The target was recombinase RecA from Capnocytophaga.

Target sequence: MSFTTQQRKELTALKGIGDVFVTRLEQMGLDSVDKLAEASVDFILSAGAAITKSTCYKNSPQARKAAEEAIYWATEKLKKENVT

Starting minibinder: MSAEEQVDALADEAIRKAGGRKADIRAIEAVRGLVKSAIRQTSSPRRKQWLVDAARAIIQAILND

All structures and outcomes here were computed, and none was measured in an experiment.

## Round 1: A54I and D65N

The binder's Ala54, on helix 3, only grazed target Met28, Gly29 and Phe43, and its terminal Asp65 had no stable contact. Given A54I and D65N, predicted binding rose, and both were carried forward.

Ile54 packed against target Gly29, Leu30 and Phe43, Asn65 hydrogen-bonded to the backbone of target Ile51, and binder Ala38 also reached Phe43. Better hydrophobic filling, the new hydrogen bond or both could explain the gain.

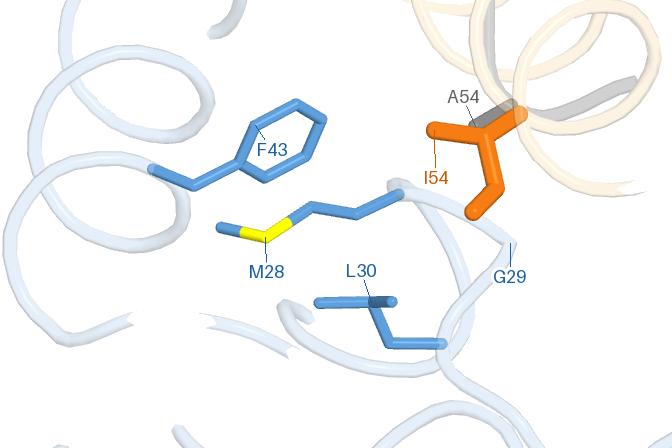
A54I, with the old side chain gray, the new one orange, and target Met28, Gly29, Leu30 and Phe43 blue. Only one of the repeated predictions is pictured each time, with dashes for its possible hydrogen bonds; only those that persist from model to model count as bonds in the text.

## Round 2: E5Q

Glu5, on binder helix 1, had no lasting contact with the target. E5Q was tried, and modelled binding held steady, so the running best was unchanged. Gln5 found no partner either, which probably explains why removing the charge mattered little.

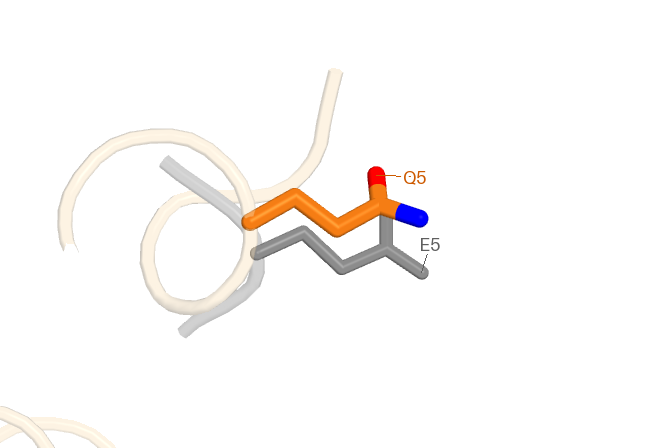
E5Q, with no target residue near enough to draw.

## Round 3: W50K and I58W

On helix 3, binder Trp50 lay against target Asp34, Lys35 and Glu38, and binder Ile58 against target Met28, Phe43 and Ile51. If tested, W50K with I58W was expected to finish far behind the running best.

The binder could not be placed reliably. Tryptophan may have overfilled the hydrophobic site around position 58, but the substitutions were not separated.

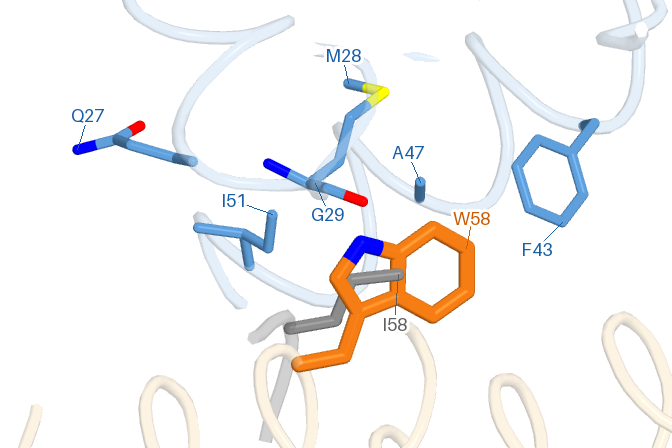
I58W among target Met28, Phe43, Ala47 and Ile51.

## Round 4: A57T and I62Y

Binder Ala57 brushed target Gln27, Met28 and Gly29, while binder Ile62 rested on target Ala50 and made a backbone hydrogen bond to Lys53. Incorporating A57T and I62Y was predicted to reduce affinity sharply.

No trustworthy complex emerged. Both substitutions added bulk and a hydroxyl to helix 3, and either might have disturbed a close fit.

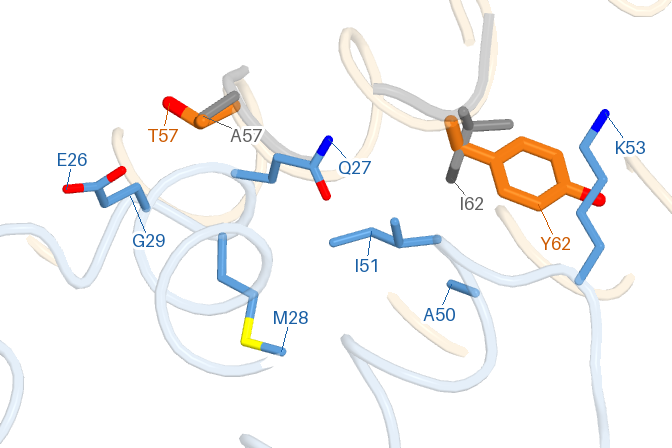
I62Y and A57T near target Gln27, Met28, Gly29, Ala50 and Lys53.

## Round 5: A57G

This substitution removed the methyl group with which binder Ala57 skimmed target Gln27, Met28 and Gly29. Given A57G, computed binding dropped steeply.

Gly57 kept only a faint contact with Gln27, and binder Ile54 lost target Leu30. The methyl may have helped seat helix 3, and glycine's flexibility also tends to destabilize helices.

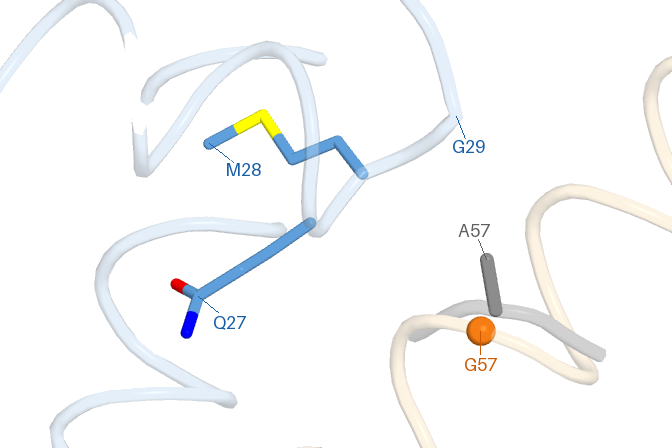
A57G beside target Gln27, Met28 and Gly29.

## Round 6: V31Y

Val31, on binder helix 2, just reached target Ala50. V31Y was tried, and binding fell heavily in the model.

Tyr31 packed against target Phe43 and Ala47, but binder Leu34 lost Ala47, and binder Val35 and Ala38 lost Phe43. The ring apparently made its contacts by displacing its neighbours.

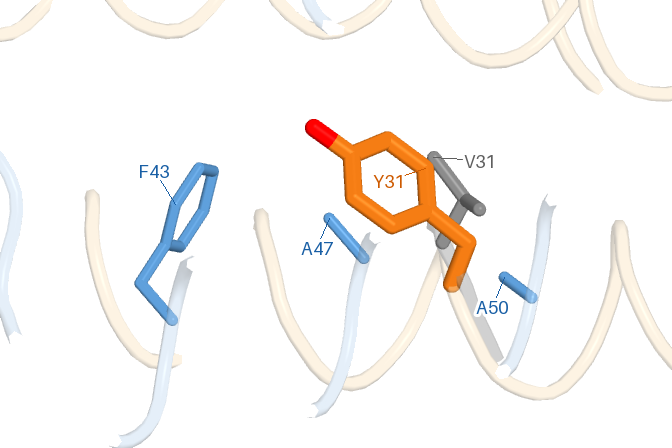
V31Y with target Phe43, Ala47 and Ala50.

## Round 7: A61L and I62L

Binder Ala61 sat against target Ile51, and binder Ile62 engaged target Ala50 and Lys53. In a test, A61L with I62L was expected to trail the running best by a wide margin.

Leu61 added target Gln27, while Leu62 leaned on Lys53 without the earlier hydrogen bond or Ala50 contact. Binder Val35, Ile54 and Asn65 lost their respective contacts with target Phe43, Leu30 and Ile51. Such scattered losses suggested that the whole binder had shifted.

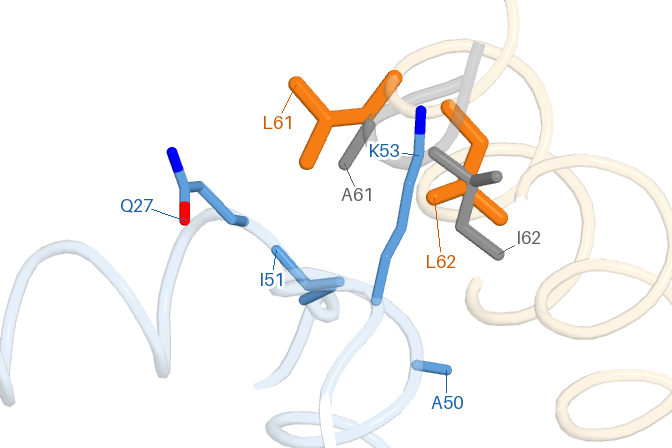
I62L and A61L with target Gln27, Ala50, Ile51 and Lys53.

## Round 8: V31T

Binder Val31, in marginal contact with target Ala50, became the similarly shaped threonine. Incorporating V31T boosted predicted affinity, and it joined the running best.

Thr31 touched Ala50 just as lightly, so the contacts did not explain the gain. A small polar group may suit this spot while leaving its neighbours the room that tyrosine took away.

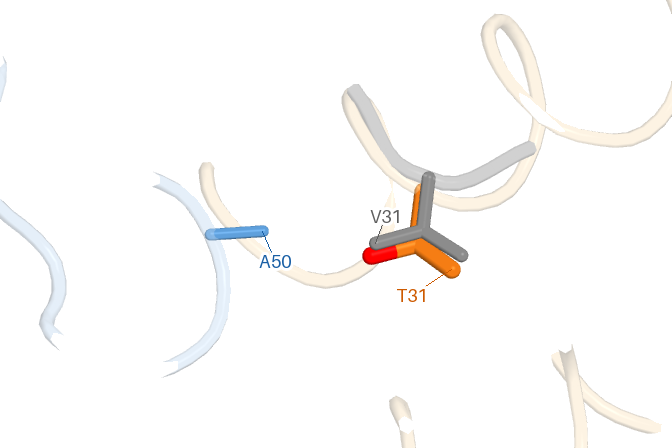
V31T next to target Ala50.

## Round 9: I58Q and A61L

Binder Ile58 nestled among target Met28, Ala47 and Ile51, and binder Ala61 also met Ile51. Given I58Q and A61L, predicted binding dropped a long way.

Gln58 kept Met28 and Ile51 and hydrogen-bonded to the Met28 backbone, but lost Ala47. Leu61 reached target Gln27, and binder Val35 left target Phe43. Burying a polar amide may have cost more than its bond repaid, though crowding at 61 was also plausible.

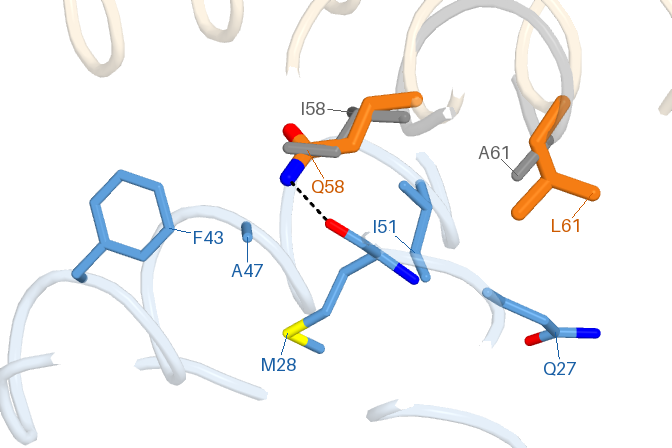
I58Q and A61L among target Gln27, Met28, Ala47 and Ile51.

## Round 10: A27I

Ala27, on binder helix 2, packed against target Ala50. A27I was tried, and modelled binding dropped.

Ile27 retained Ala50 and added target Lys53, so the contacts gave no clear cause. A branched side chain may have fitted less comfortably here than helix-friendly alanine.

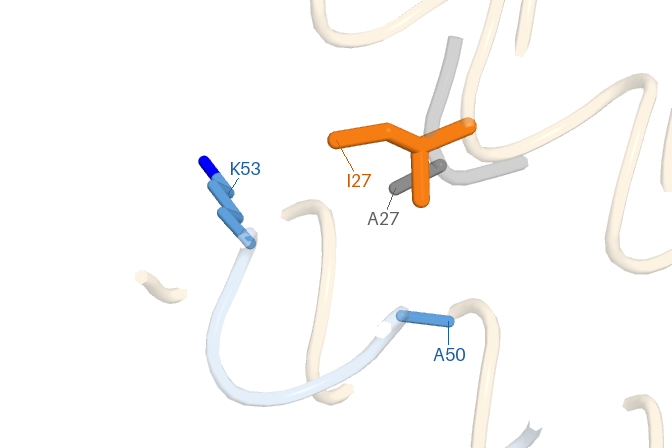
A27I beside target Ala50 and Lys53.

## Round 11: A61V and N65T

Binder Ala61 touched target Ile51, whose backbone was hydrogen-bonded to binder Asn65. If tested, A61V with N65T was expected to come out about level with the running best, and neither was kept.

Val61 added target Gln27, Thr65 made a backbone hydrogen bond to target Lys53 instead, and binder Val35 lost target Phe43. Modest gains and losses may have cancelled.

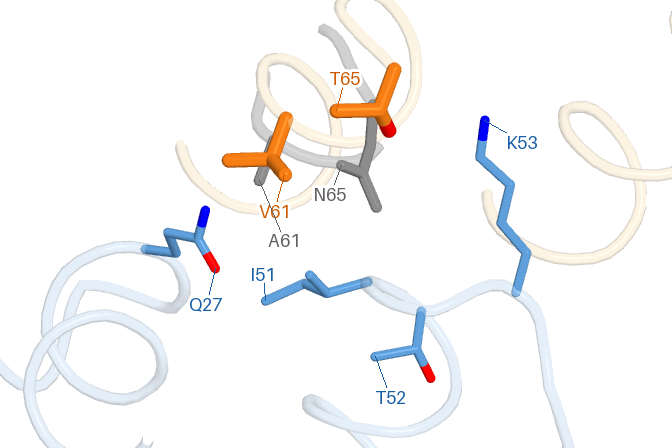
N65T and A61V with target Gln27, Ile51, Thr52 and Lys53.

## Round 12: I54T and A61Y

Binder Ile54 covered target Gly29, Leu30 and Phe43, and binder Ala61 met target Ile51. Incorporating I54T and A61Y greatly reduced computed affinity.

Thr54 contacted target Met28 and Phe43, and Tyr61 added target Gln27. Binder Val35, Trp50 and Ile58 lost target Phe43, Glu38 and Ala47, respectively. Less hydrophobic surface at 54, a ring wedged in at 61, or both could have been responsible.

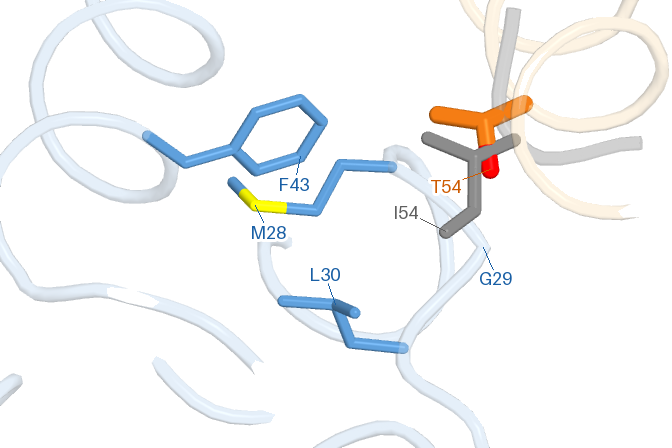
I54T with target Met28, Gly29, Leu30 and Phe43.

## Round 13: L34Y and R46M

Leu34, on binder helix 2, lay across target Phe43, Ser46 and Ala47, while the binder's Arg46 had no steady partner. L34Y and R46M were tried, and binding fell sharply in the model.

Tyr34 kept that packing and hydrogen-bonded to the backbones of target Ser46 and Ala47, and binder Met46 stayed unengaged. The contacts did not account for the loss.

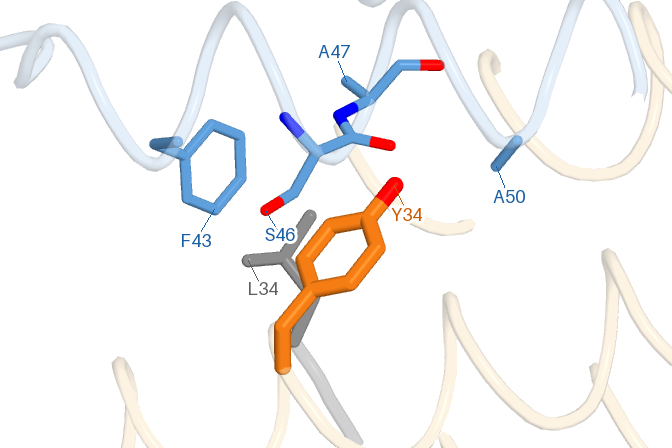
L34Y against target Phe43, Ser46, Ala47 and Ala50.

## Round 14: I54L and A61L

Binder Ile54 rested on target Gly29, Leu30 and Phe43, and binder Ala61 on target Ile51. A test of I54L with A61L was expected to put it far behind the running best.

Leu54 kept the same partners, Leu61 added target Gln27, and binder Ile58 lost target Ala47. Every variant with Leu61 had fared badly, suggesting crowding, although that substitution was never made alone.

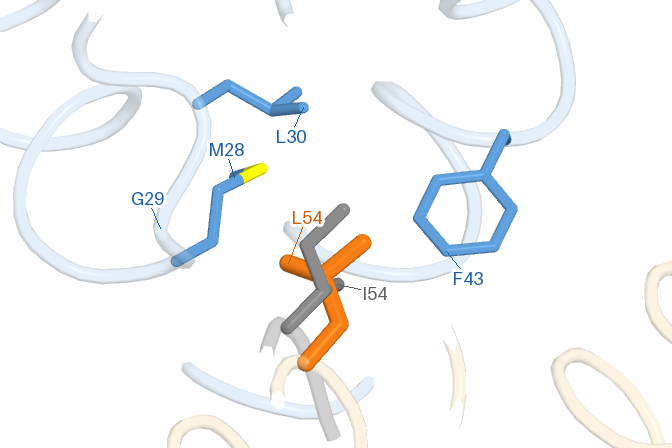
I54L near target Met28, Gly29, Leu30 and Phe43.

## Round 15: E5Q and W50Q

Binder Glu5 was away from the interface, while binder Trp50 lay against target Asp34, Lys35 and Glu38. If tested, E5Q with W50Q was expected to come out ahead of the running best, and both were carried forward.

Gln50 hydrogen-bonded to Asp34 and packed against Lys35, and binder Ile58 picked up target Phe43. Gln5 remained uninvolved and had been neutral alone, so W50Q probably supplied the gain. An amide plausibly suited this charged patch better than a bulky ring.

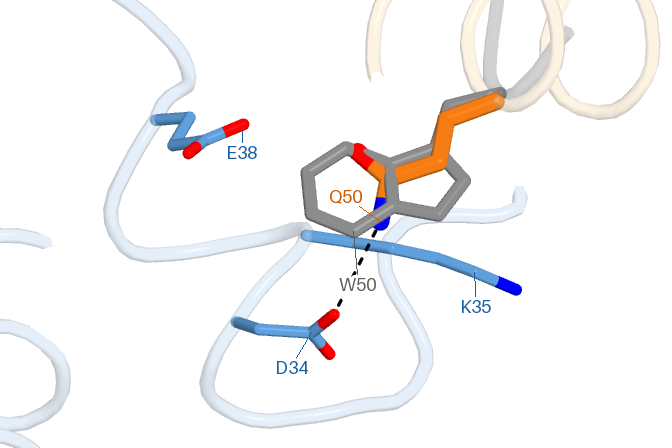
W50Q with target Asp34, Lys35 and Glu38.

## Round 16: D24Q and I54F

Asp24, on binder helix 2, formed a salt bridge with target Lys53, and binder Ile54 contacted target Gly29, Leu30 and Phe43. Incorporating D24Q and I54F was predicted to cut affinity severely.

The binding arrangement was too uncertain to read. The lost charge and the rigid ring were both possible causes.

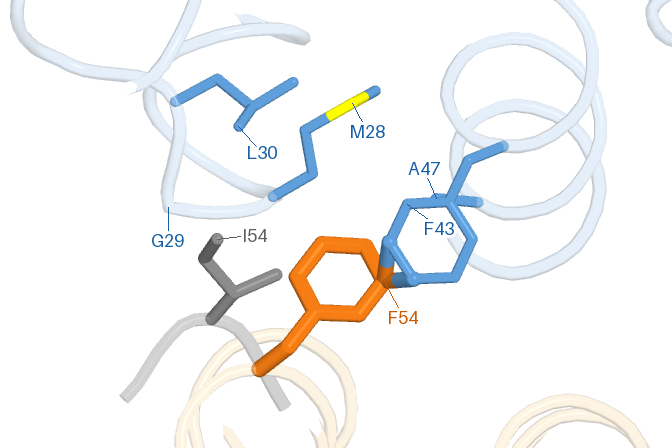
I54F among target Met28, Gly29, Leu30, Phe43 and Ala47.

## Round 17: V35S and N65Q

Binder Val35 touched target Phe43, and binder Asn65 bonded to the backbone of target Ile51. Given V35S and N65Q, predicted binding stayed about level, and neither was adopted.

Ser35 had no stable contact, and Gln65 leaned on target Lys53. Binder Arg47 gained a hydrogen bond to the backbone of target Lys35, while binder Ile54 lost target Gly29. The original contacts at 35 and 65 seemed replaceable.

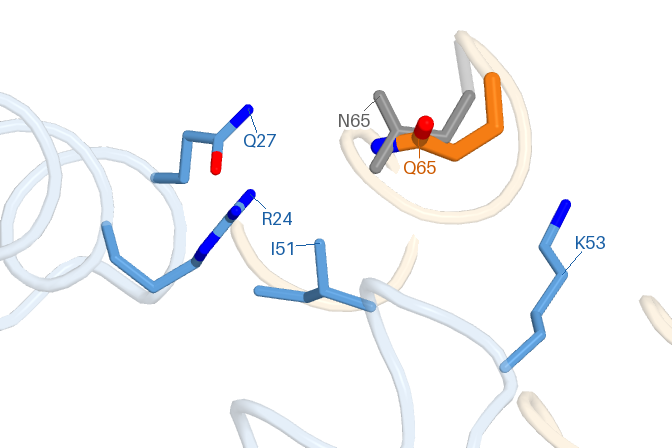
N65Q near target Arg24, Gln27, Ile51 and Lys53.

## Round 18: L34F and R47I

Binder Leu34 met target Phe43, Ser46 and Ala47. Binder Arg47, on helix 3, held target Glu38 through packing, a salt bridge and a hydrogen bond to its backbone. L34F and R47I were tried, and modelled binding dropped.

Phe34 added target Ala50, but Ile47 hardly reached Glu38, and binder Ile58 lost target Phe43 and Ile51. Either the missing charge pair or the extra bulk at 34 could have been the cause.

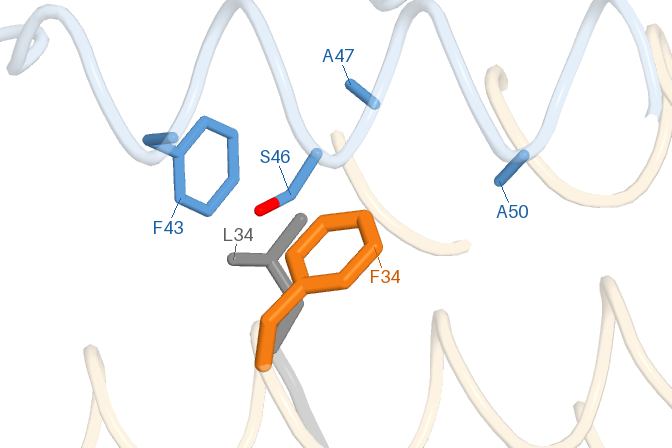
L34F against target Phe43, Ser46, Ala47 and Ala50.

## Round 19: L51I and I54W

Binder Leu51 and Ile54 shared target Phe43, with Ile54 also covering target Gly29 and Leu30. If tested, L51I with I54W was expected to land far behind the running best.

Ile51 on the binder lost steady contact, and Trp54 kept only Leu30 and Phe43. Binder Val35 and Ala38 came off Phe43, and binder Gln50 lost its bond to target Asp34. The large ring may have pried the surfaces apart, though altered branching at 51 could have contributed.

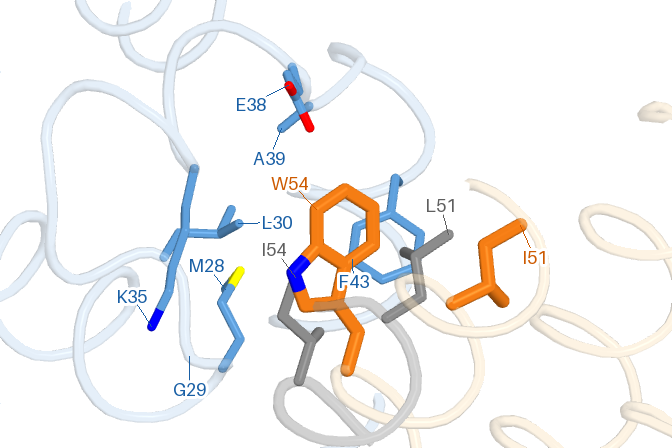
I54W and L51I with target Gly29, Leu30, Glu38 and Phe43.

## The overall best and what the predictions favored

The best design came from round 15 and carried E5Q, V31T, W50Q, A54I and D65N. It was predicted to bind far better than the start, with a confidently modelled interface.

Final sequence: MSAEQQVDALADEAIRKAGGRKADIRAIEATRGLVKSAIRQTSSPRRKQQLVDIARAIIQAILNN

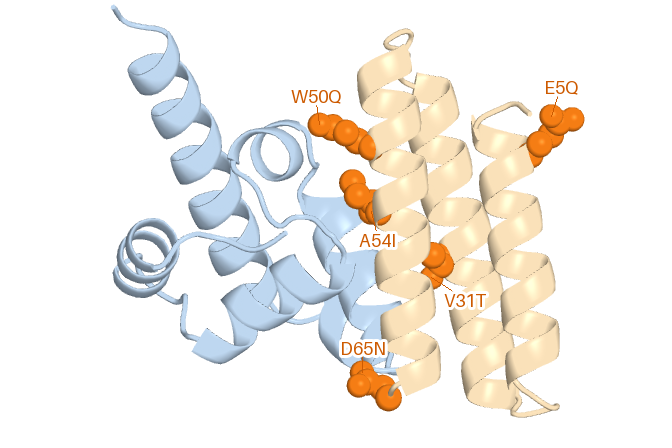
The final complex, with the target pale blue, the binder pale orange and side chains that differ from the start as orange spheres.

The predictions favored medium-sized aliphatic side chains at the centre: binder Leu34, Leu51, Ile54 and Ile58 surrounded target Phe43 and together extended to target Met28, Leu30, Ala47 and Ile51. Binder Ile62 covered target Ala50. Small residues suited the flanking binder positions, with alanine at 27, 57 and 61 and threonine at 31.

At the edges, the models favored polar partners: binder Asp24 for target Lys53, binder Gln50 for target Asp34, and binder Arg47 for target Glu38, which also formed a salt bridge with binder Arg46 in the final complex. Binder positions 5, 35 and 65 appeared more tolerant.

The clearest things to avoid in the binder were glycine at 57, tyrosine at 31 and, less severely, isoleucine at 27. With less certainty, since they came in paired substitutions, the predictions also argued against aromatics at 34, 54, 58 and 62, anything larger than valine at 61, polar residues at 54 and 58, and removing the charges at 24 and 47.